A helical minibinder against Streptococcus cytidine deaminase

The surface this binder covers on Streptococcus cytidine deaminase is made mostly of loops, with some helix and strand, and mixes aromatic and aliphatic side chains with scattered charges. The binder, 89 residues long, lays two helices across it. All structures and binding outcomes here come from computer prediction, and none is measured.

Target: MATTDLIDLSIEVSKKAYVPYSHFPIGAVLVAKDGQVFTGVNIENASFGLTNCGERTAIFKAVSEGVLEFSELIVYGETAKPVSPCGACRQVMAEFFEEDLRVTLVAKDKSTVEMTVGELLPYSFTDLN

Starting binder: SLRKMLIWYAQARKQLLLDREELERIYRFLRRREAELEAELERNPSPEVEEKLEKVRRYIRATAALLDMVEEQLYRIYILAQEVEEEMV

A model of the two together, with the target as the first chain:
Amino acid sequence: MATTDLIDLSIEVSKKAYVPYSHFPIGAVLVAKDGQVFTGVNIENASFGLTNCGERTAIFKAVSEGVLEFSELIVYGETAKPVSPCGACRQVMAEFFEEDLRVTLVAKDKSTVEMTVGELLPYSFTDLN
Amino acid sequence: SLRKMLIWYAQARKQLLLDREELERIYRFLRRREAELEAELERNPSPEVEEKLEKVRRYIRATAALLDMVEEQLYRIYILAQEVEEEMV
């Protein structure tokens, strides 16, 4: 699918988010190297630690189906600026994604910020020596 | 309940503050590394140092963008908490 189509998909799926606390839907679209597409939305819980972000929802769906190789991730937030993945989501990305995987963060007006997983998690500072 | 929402916002805020602290620490490290590589390039120009410097600069820009996003998220949590507190009065 084209990048514009994937952005539109992330927006459409975000409408299914369960966000009674934040009221800010997140929609995630994860594309596997074989072309499969997995979607996720944030699923909030009264116990904050049990809240599951849209990125993790998409990743866990793919992994639970045995899909481990990915080409890109799109994350839409119904927000004025793109939403930074939280630390927990960044750690899950580090577990399952290659450092150079492209992540597109999308705001309400469809403006984007593109980063790699390495840029989201610059803990690999040994590559900078 | 409104009380549960306030507790949720407090926990979300604590997580965002931890994320900000981590990103600020990373930002300071990257700026120090940038200065070191700039000095090295001036002393001993090389394509390898130039490549490292460009990568560090990309990471600085990314970290700055993430910090800006976290500040916006902190503001939103603050506004949500204020709105709930006003309903409780």
């Amino acid at each position: 699918m084209a990048t514009t189509d994937l952005i539109d998909l992330s927006i459409e799926v975000s409408k299914k988010a369960y966000v009674p606390y934040s009221h800010f839907p997140i929609g995630a679209v994860l594309v596997a190297k074989d072309g499969q597409v997995f979607t996720g939305v944030n699923i909030e819980n009264a116990s904050f630690g049990l809240t599951n972000c849209g990125e993790r929802t998409a990743i866990f769906k793919a992994v639970s189906e045995g899909v481990l190789e990915f080409s890109e991730l799109i994350v839409y937030g119904e927000t004025a600026k793109p939403v930074s993945p939280c630390g927990a989501c960044r750690q899950v990305m580090a577990e399952f994604f290659e450092e150079d995987l492209r992540v597109t963060l999308v705001a309400k007006d469809k403006s984007t910020v593109e980063m790699t997983v390495g840029e989201l998690l610059p803990y690999s500072f040994t590559d900078l020596n | 309940s409104l009380r549960k929402m306030l507790i949720w916002y407090a926990q979300a805020r604590k997580q965002l503050l931890l994320d900000r602290e981590e990103l600020e620490r990373i930002y300071r490290f990257l700026r120090r590394r940038e200065a070191e590589l700039e000095a090295e390039l001036e002393r001993n120009p090389s394509p390898e140092v130039e490549e490292k410097l460009e990568k560090v600069r990309r990471y600085i820009r990314a970290t700055a963008a993430l910090l800006d996003m976290v500040e916006e998220q902190l503001y939103r949590i603050y506004i949500l908490a204020q709105e709930v507190e006003e309903e409780m009065v």

Each variant is compared with its parent, the best design so far. Replacements are always in the binder.

1. Once Y59W, E72I and L80R are made in helix 2, the binder is predicted to grip the target more loosely than the parent does. Y59 hydrogen-bonds to target E99 and lies against G118, E119, P122 and L128. Tryptophan, lacking the hydroxyl, keeps only E119 and P122, a plausible cost. I72 still meets target K81, while R80 only grazes S22, where leucine rested. The parent stays.

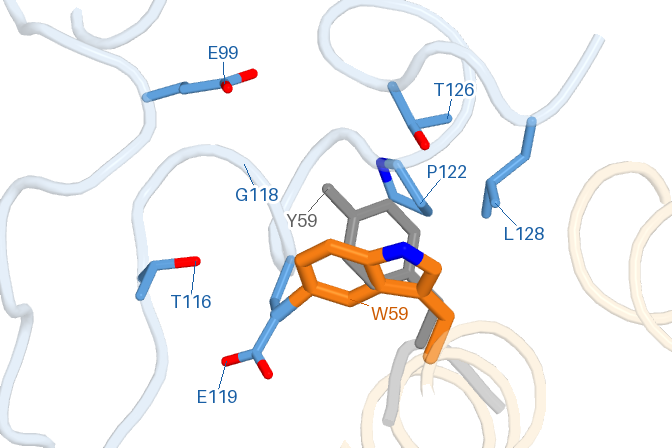
Y59W near target E99, E119, P122 and L128, with the old side chain gray, the new one orange and target residues blue. Only one of the repeated predictions is pictured each time, with dashes for its possible hydrogen bonds; the description keeps to bonds found in a majority of the models.

2. The binder with A12G in helix 1 and R76N in helix 2 is expected to bind about as avidly as the parent. Without its methyl group, position 12 hardly reaches target F48, and the shorter N76 keeps target F24 but loses T79. These contacts appear dispensable, but the variant is not kept.

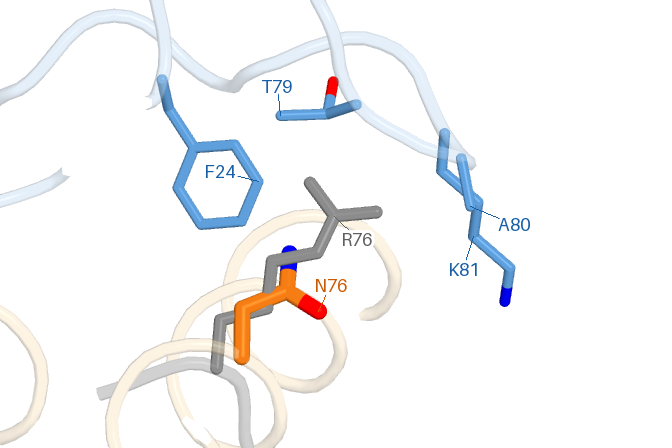
R76N beside target F24 and T79.

3. It would seem that Q11K, A62G and L66D leave predicted affinity lower. K11 still touches target F48, but in helix 2, G62 nearly loses target M115 and E119. L66 lay against target S84, M115 and L120, whereas aspartate hydrogen-bonds to S84 and pairs with R90. Those bonds may not repay the loss of hydrophobic contact. The parent stays.

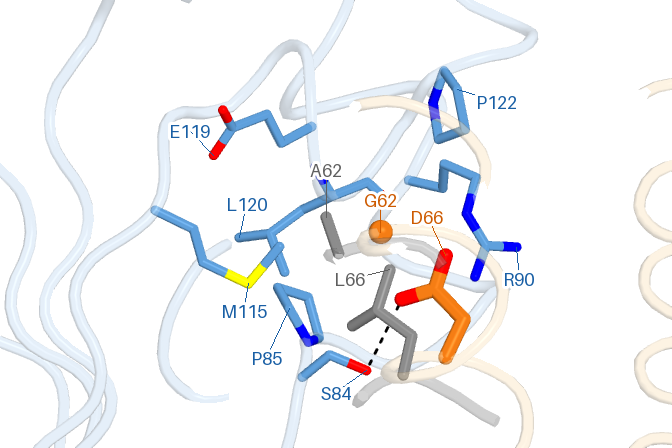
L66D and A62G near target S84, R90, M115 and L120.

4. With Q11L, Y59R and M69Y, the modelled grip is looser than the parent's. L11 remains against target F48, but R59 retains only P122 of tyrosine's partners. M69, in helix 2, reached past target P82 and S84 to the strand residues L105 and V113, while tyrosine meets just V83 and S84. Either loss could account for the result, and the variant is dropped.

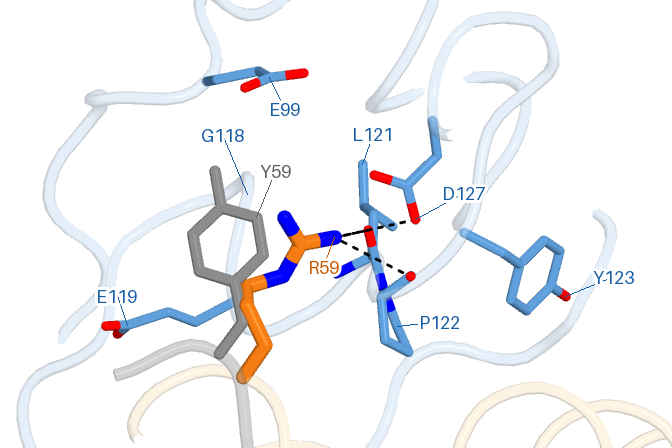
Y59R near target E99, E119 and P122.

5. The binder with Q11E, L23W and I26T, all in helix 1, is predicted to bind more avidly than the parent. L23 had no consistent partner, but the large indole reaches target S84 and R90, plausibly covering unused surface. T26 keeps target P122 and adds Y123, and E11 stays against F48. Credit cannot be divided here, and all three pass into the new parent.

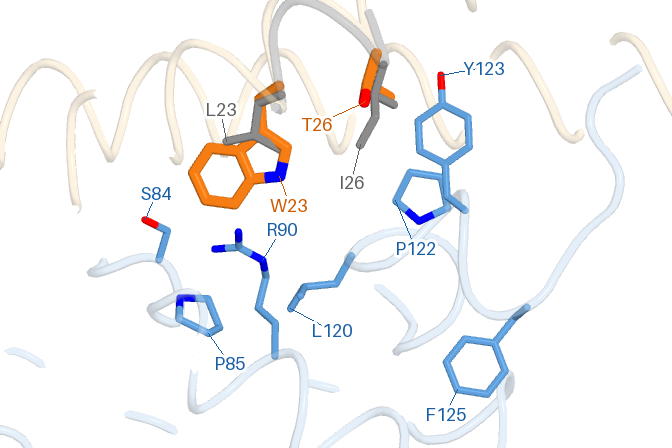
I26T and L23W near target S84, R90, P122 and Y123.

6. E11D, F29Y, D68E and M69F would seem to leave predicted affinity far lower. D11 and E68 preserve their contacts with target F48 and K81, respectively, while position 29 shifts from target L128 to F125. F69 gains target F24, T79 and V83 but gives up L105 and V113, perhaps because a rigid ring cannot follow methionine's path. Binder W23 also loses S84. The parent stays.

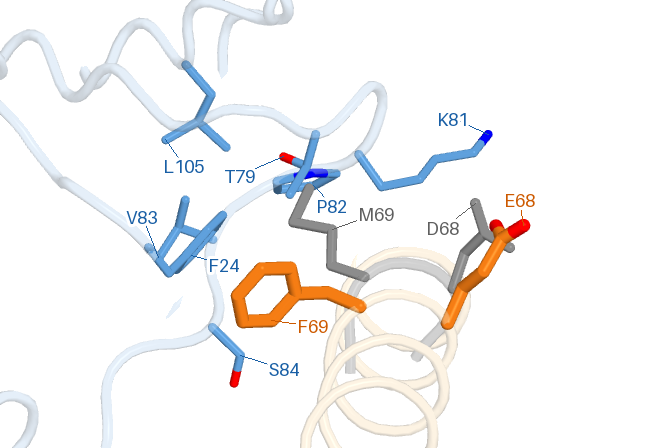
M69F and D68E near target F24, K81, P82 and L105.

7. Once Q15L, A62F, M69V and E72Y are made, the predicted grip is far looser. No reliable complex emerges, so the new contacts are unknown. Phenylalanine may crowd the spot where A62 meets target M115 and E119, and valine is much shorter than methionine, but both explanations are guesses. Nothing is kept.

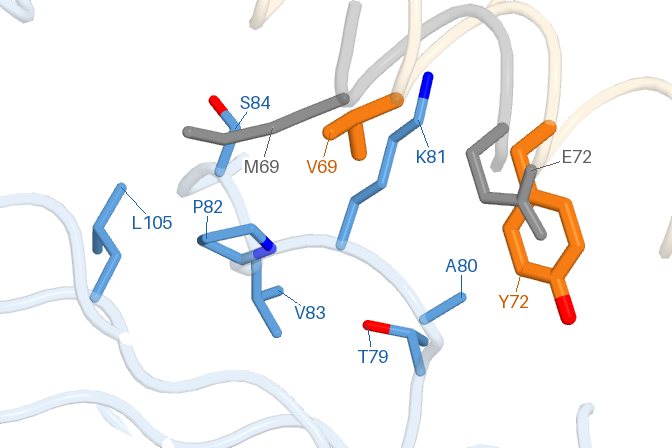
M69V and E72Y, with target K81, P82, S84 and L105.

8. The binder with W8Y, E22Y, K55Y and Q73S is expected to bind far less avidly. In helix 1, W8 spans target Y21, S22, E44, A46 and F48 and hydrogen-bonds to the N45 backbone. Tyrosine bonds to E44 instead and loses S22 and A46. The replacements at 22 and 55 remove salt bridges to target R90 and E99, and S73 loses a hydrogen bond to S84. The losses probably add up, and the parent stays.

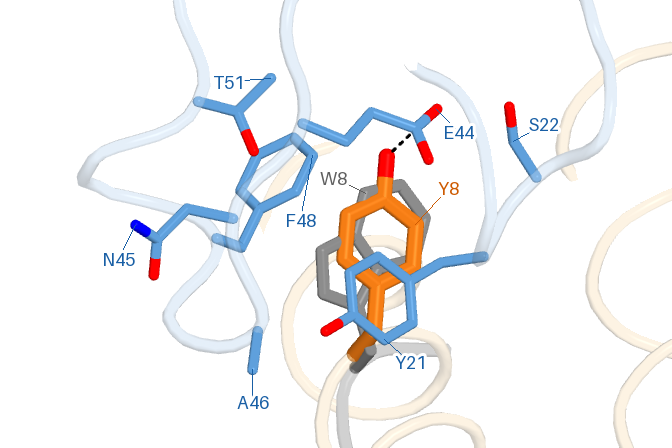
W8Y among target Y21, E44, N45 and F48.

9. It would seem that E11I and A12L leave predicted affinity about where it was. Both helix 1 positions touch target F48 before and after, so extra hydrophobic bulk beside this ring apparently adds little. The parent is retained.

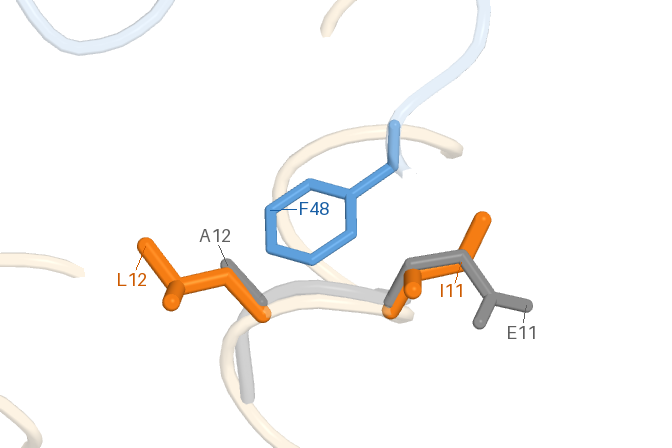
E11I and A12L beside target F48.

10. After Q15A and E72D, the binder is predicted to grip more tightly than the parent. A15, in helix 1, still touches target F48, and D72, in helix 2, still touches K81. Alanine favors helices, and shorter side chains have less freedom to lose on binding, but the unchanged partners do not explain the gain. This variant becomes the parent.

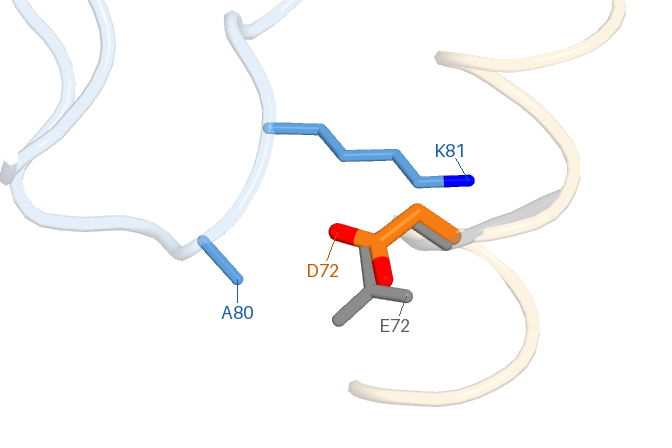
E72D beside target A80 and K81.

11. The binder with D19F, W23E, R33T and R58K should, by prediction, bind far less avidly. In helix 1, F19 touches target R90 but cannot form aspartate's salt bridge, and binder E22 loses its bridge too. E23 supplies another, at the expense of the indole's contacts. T33 no longer reaches target L128 and N129, though K58 pairs with E119. The new charge pairs apparently cannot offset the losses, and the parent stays.

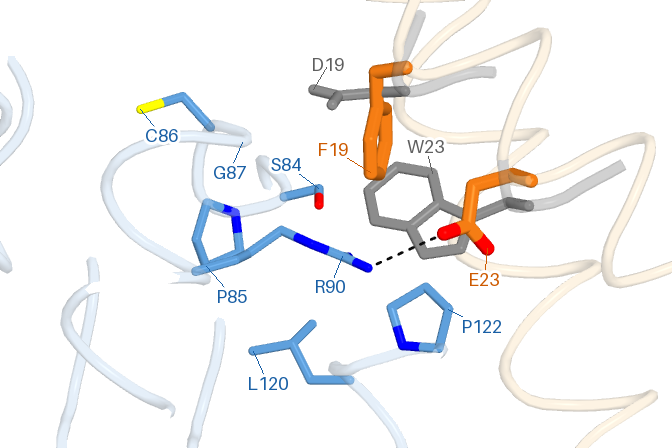
W23E and D19F near target S84 and R90.

12. W8M, D19Y and A65F appear to leave predicted affinity far lower. The model cannot place this binder with confidence. The parent's indole at 8 and its salt bridge from 19 to target R90 are both removed, and a ring replaces an alanine that only brushed target V113. Any of these could be responsible, and none is kept.

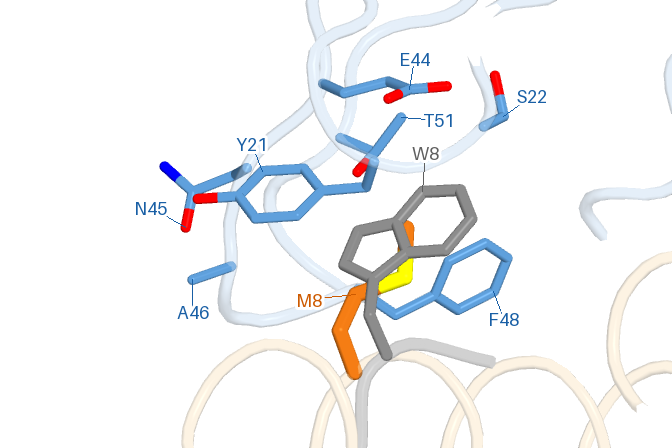
W8M, with target Y21, N45 and F48.

13. Once E54R and M69L are made in helix 2, the modelled grip is looser. Position 54 stays clear of the target in both forms. L69 keeps target P82 and S84 but falls short of L105 and V113, suggesting that methionine's reach matters as well as its hydrophobicity. The parent stays.

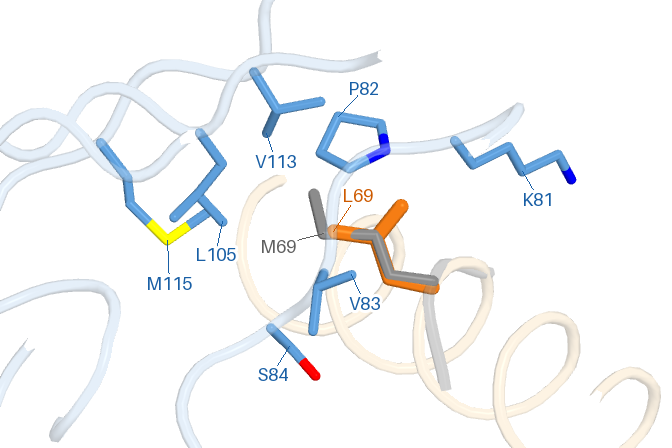
M69L near target P82, S84, L105 and V113.

14. The binder with Y9F, D19L, K55A and R76Q is expected to bind far less avidly. F9, in helix 1, still lies against target Y21 but has no hydroxyl to bond to its backbone. L19 touches target R90 without a salt bridge, Q76 loses F24 and T79, and position 55 has no partner either way. The lost polar bonds are likely costs. The variant is dropped.

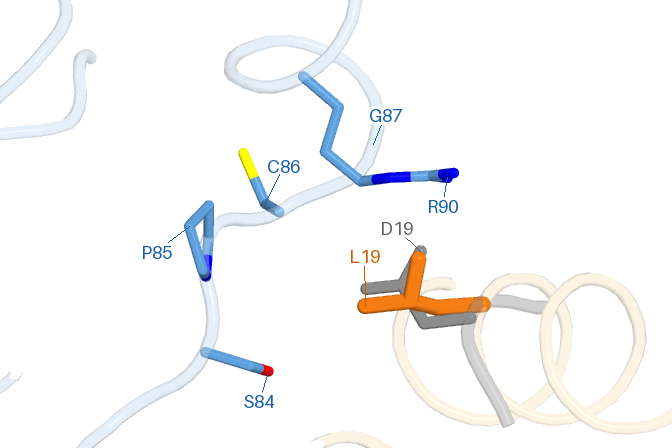
D19L near target G87 and R90.

15. It would seem that Y9E, D19E, D68L and M69Y leave predicted affinity far lower. There is no trustworthy arrangement to inspect. E19 preserves the charge, but position 9 gives up the ring that met target Y21, L68 cannot form a salt bridge with K81, and methionine is again absent. The cause is unresolved, and the parent stays.

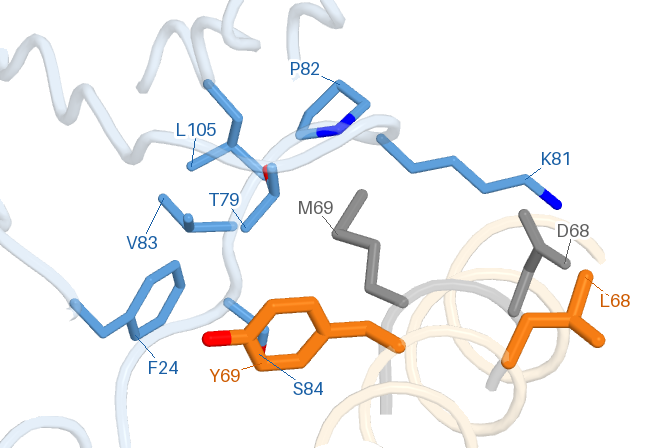
M69Y and D68L, with target K81, P82 and S84.

16. With W23L and M69L, the binder is predicted to grip more loosely. L23 only skims target R90, and L69 touches K81, P82 and S84 while again missing L105 and V113. Both variants containing L69 fall behind, which points toward that replacement, although the loss of the indole may contribute here. Neither change is kept.

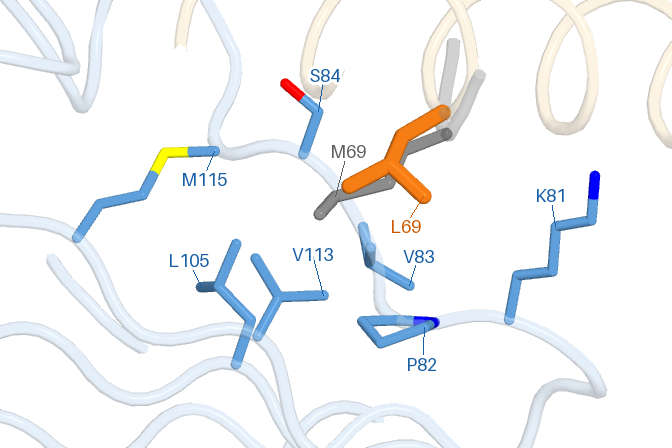
M69L near target K81, P82, L105 and V113.

17. The binder with F29A, R33H, E51K and Q73S is expected to bind more avidly. In helix 1, F29 only brushed target N129, whereas alanine rests against Y123. H33 keeps the hydrogen bond to the target L128 backbone, loses that to N129 and lies against both residues. Position 51 makes no lasting contact, and S73 gives up its bond to target S84. A closer fit around 29 and 33 is possible, but the contacts give no clear reason. All four enter the new parent.

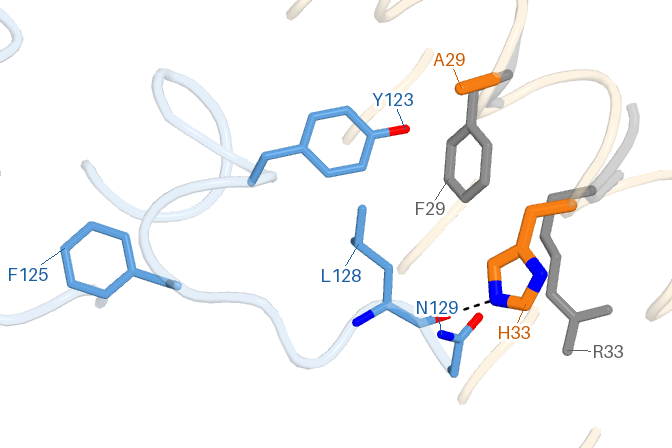
R33H and F29A near target Y123, L128 and N129.

18. W8F and M69E would seem to leave predicted affinity far lower. F8 retains much of tryptophan's footprint but loses target S22 and, lacking the indole NH, the bond to N45. E69 hydrogen-bonds to target S84 while abandoning P82, L105 and V113, and binder A62 and L66 lose M115. Both sites probably suffer, and the parent stays.

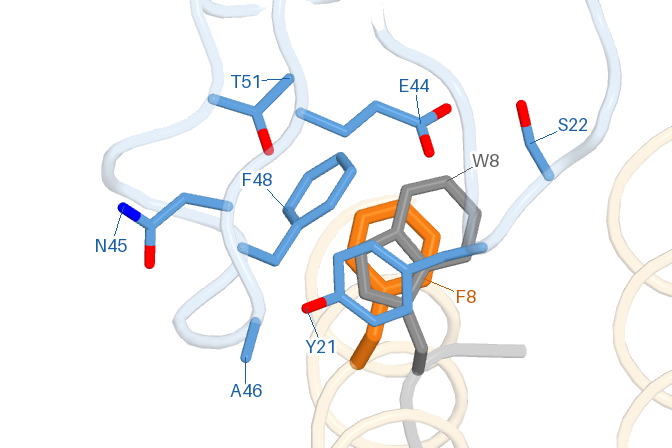
W8F among target Y21, S22, N45 and F48.

The best design is variant 17, carrying Q11E, Q15A, L23W, I26T, F29A, R33H, E51K, E72D and Q73S. Its interface is confidently modelled, and it is predicted to bind far better than the starting binder.

Final binder: SLRKMLIWYAEARKALLLDREEWERTYRALRRHEAELEAELERNPSPEVEKKLEKVRRYIRATAALLDMVEDSLYRIYILAQEVEEEMV

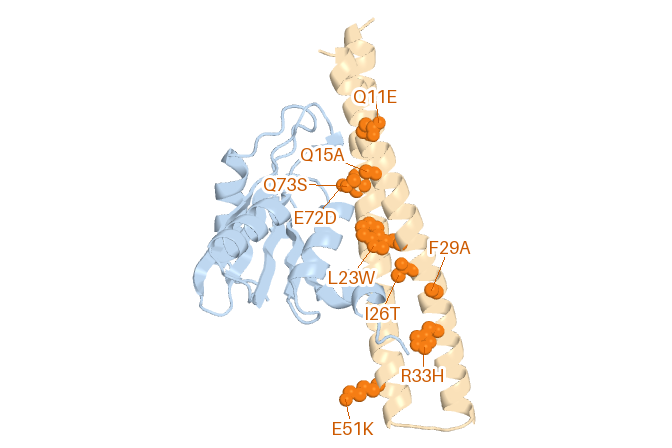
The final complex, with the target pale blue, the binder pale orange and side chains that differ from the start as orange spheres.

Replacements always came in groups, so preferences at single positions are inferences. In helix 1, the predictions favor W8 and Y9, whose rings and hydrogen-bond donors suit the target loops around Y21 and N45. Around target R90 they favor the acidic D19 and E22, with the broad W23 alongside. Small residues serve at 15, 26 and 29, and H33 meets the target L128 backbone. Positions 11 and 12, beside target F48, appear tolerant.

In helix 2, the predictions favor Y59 against target P122 and its neighbors, a small A62 and hydrophobic L66 against M115, and the long, flexible M69 reaching L105 and V113, with acidic 68 and 72 beside K81. They argue against smaller residues at 8, uncharged ones at 19, shorter or aromatic ones at 69, and trading hydrophobic contact at 66 or 69 for a carboxylate, even one that makes new hydrogen bonds.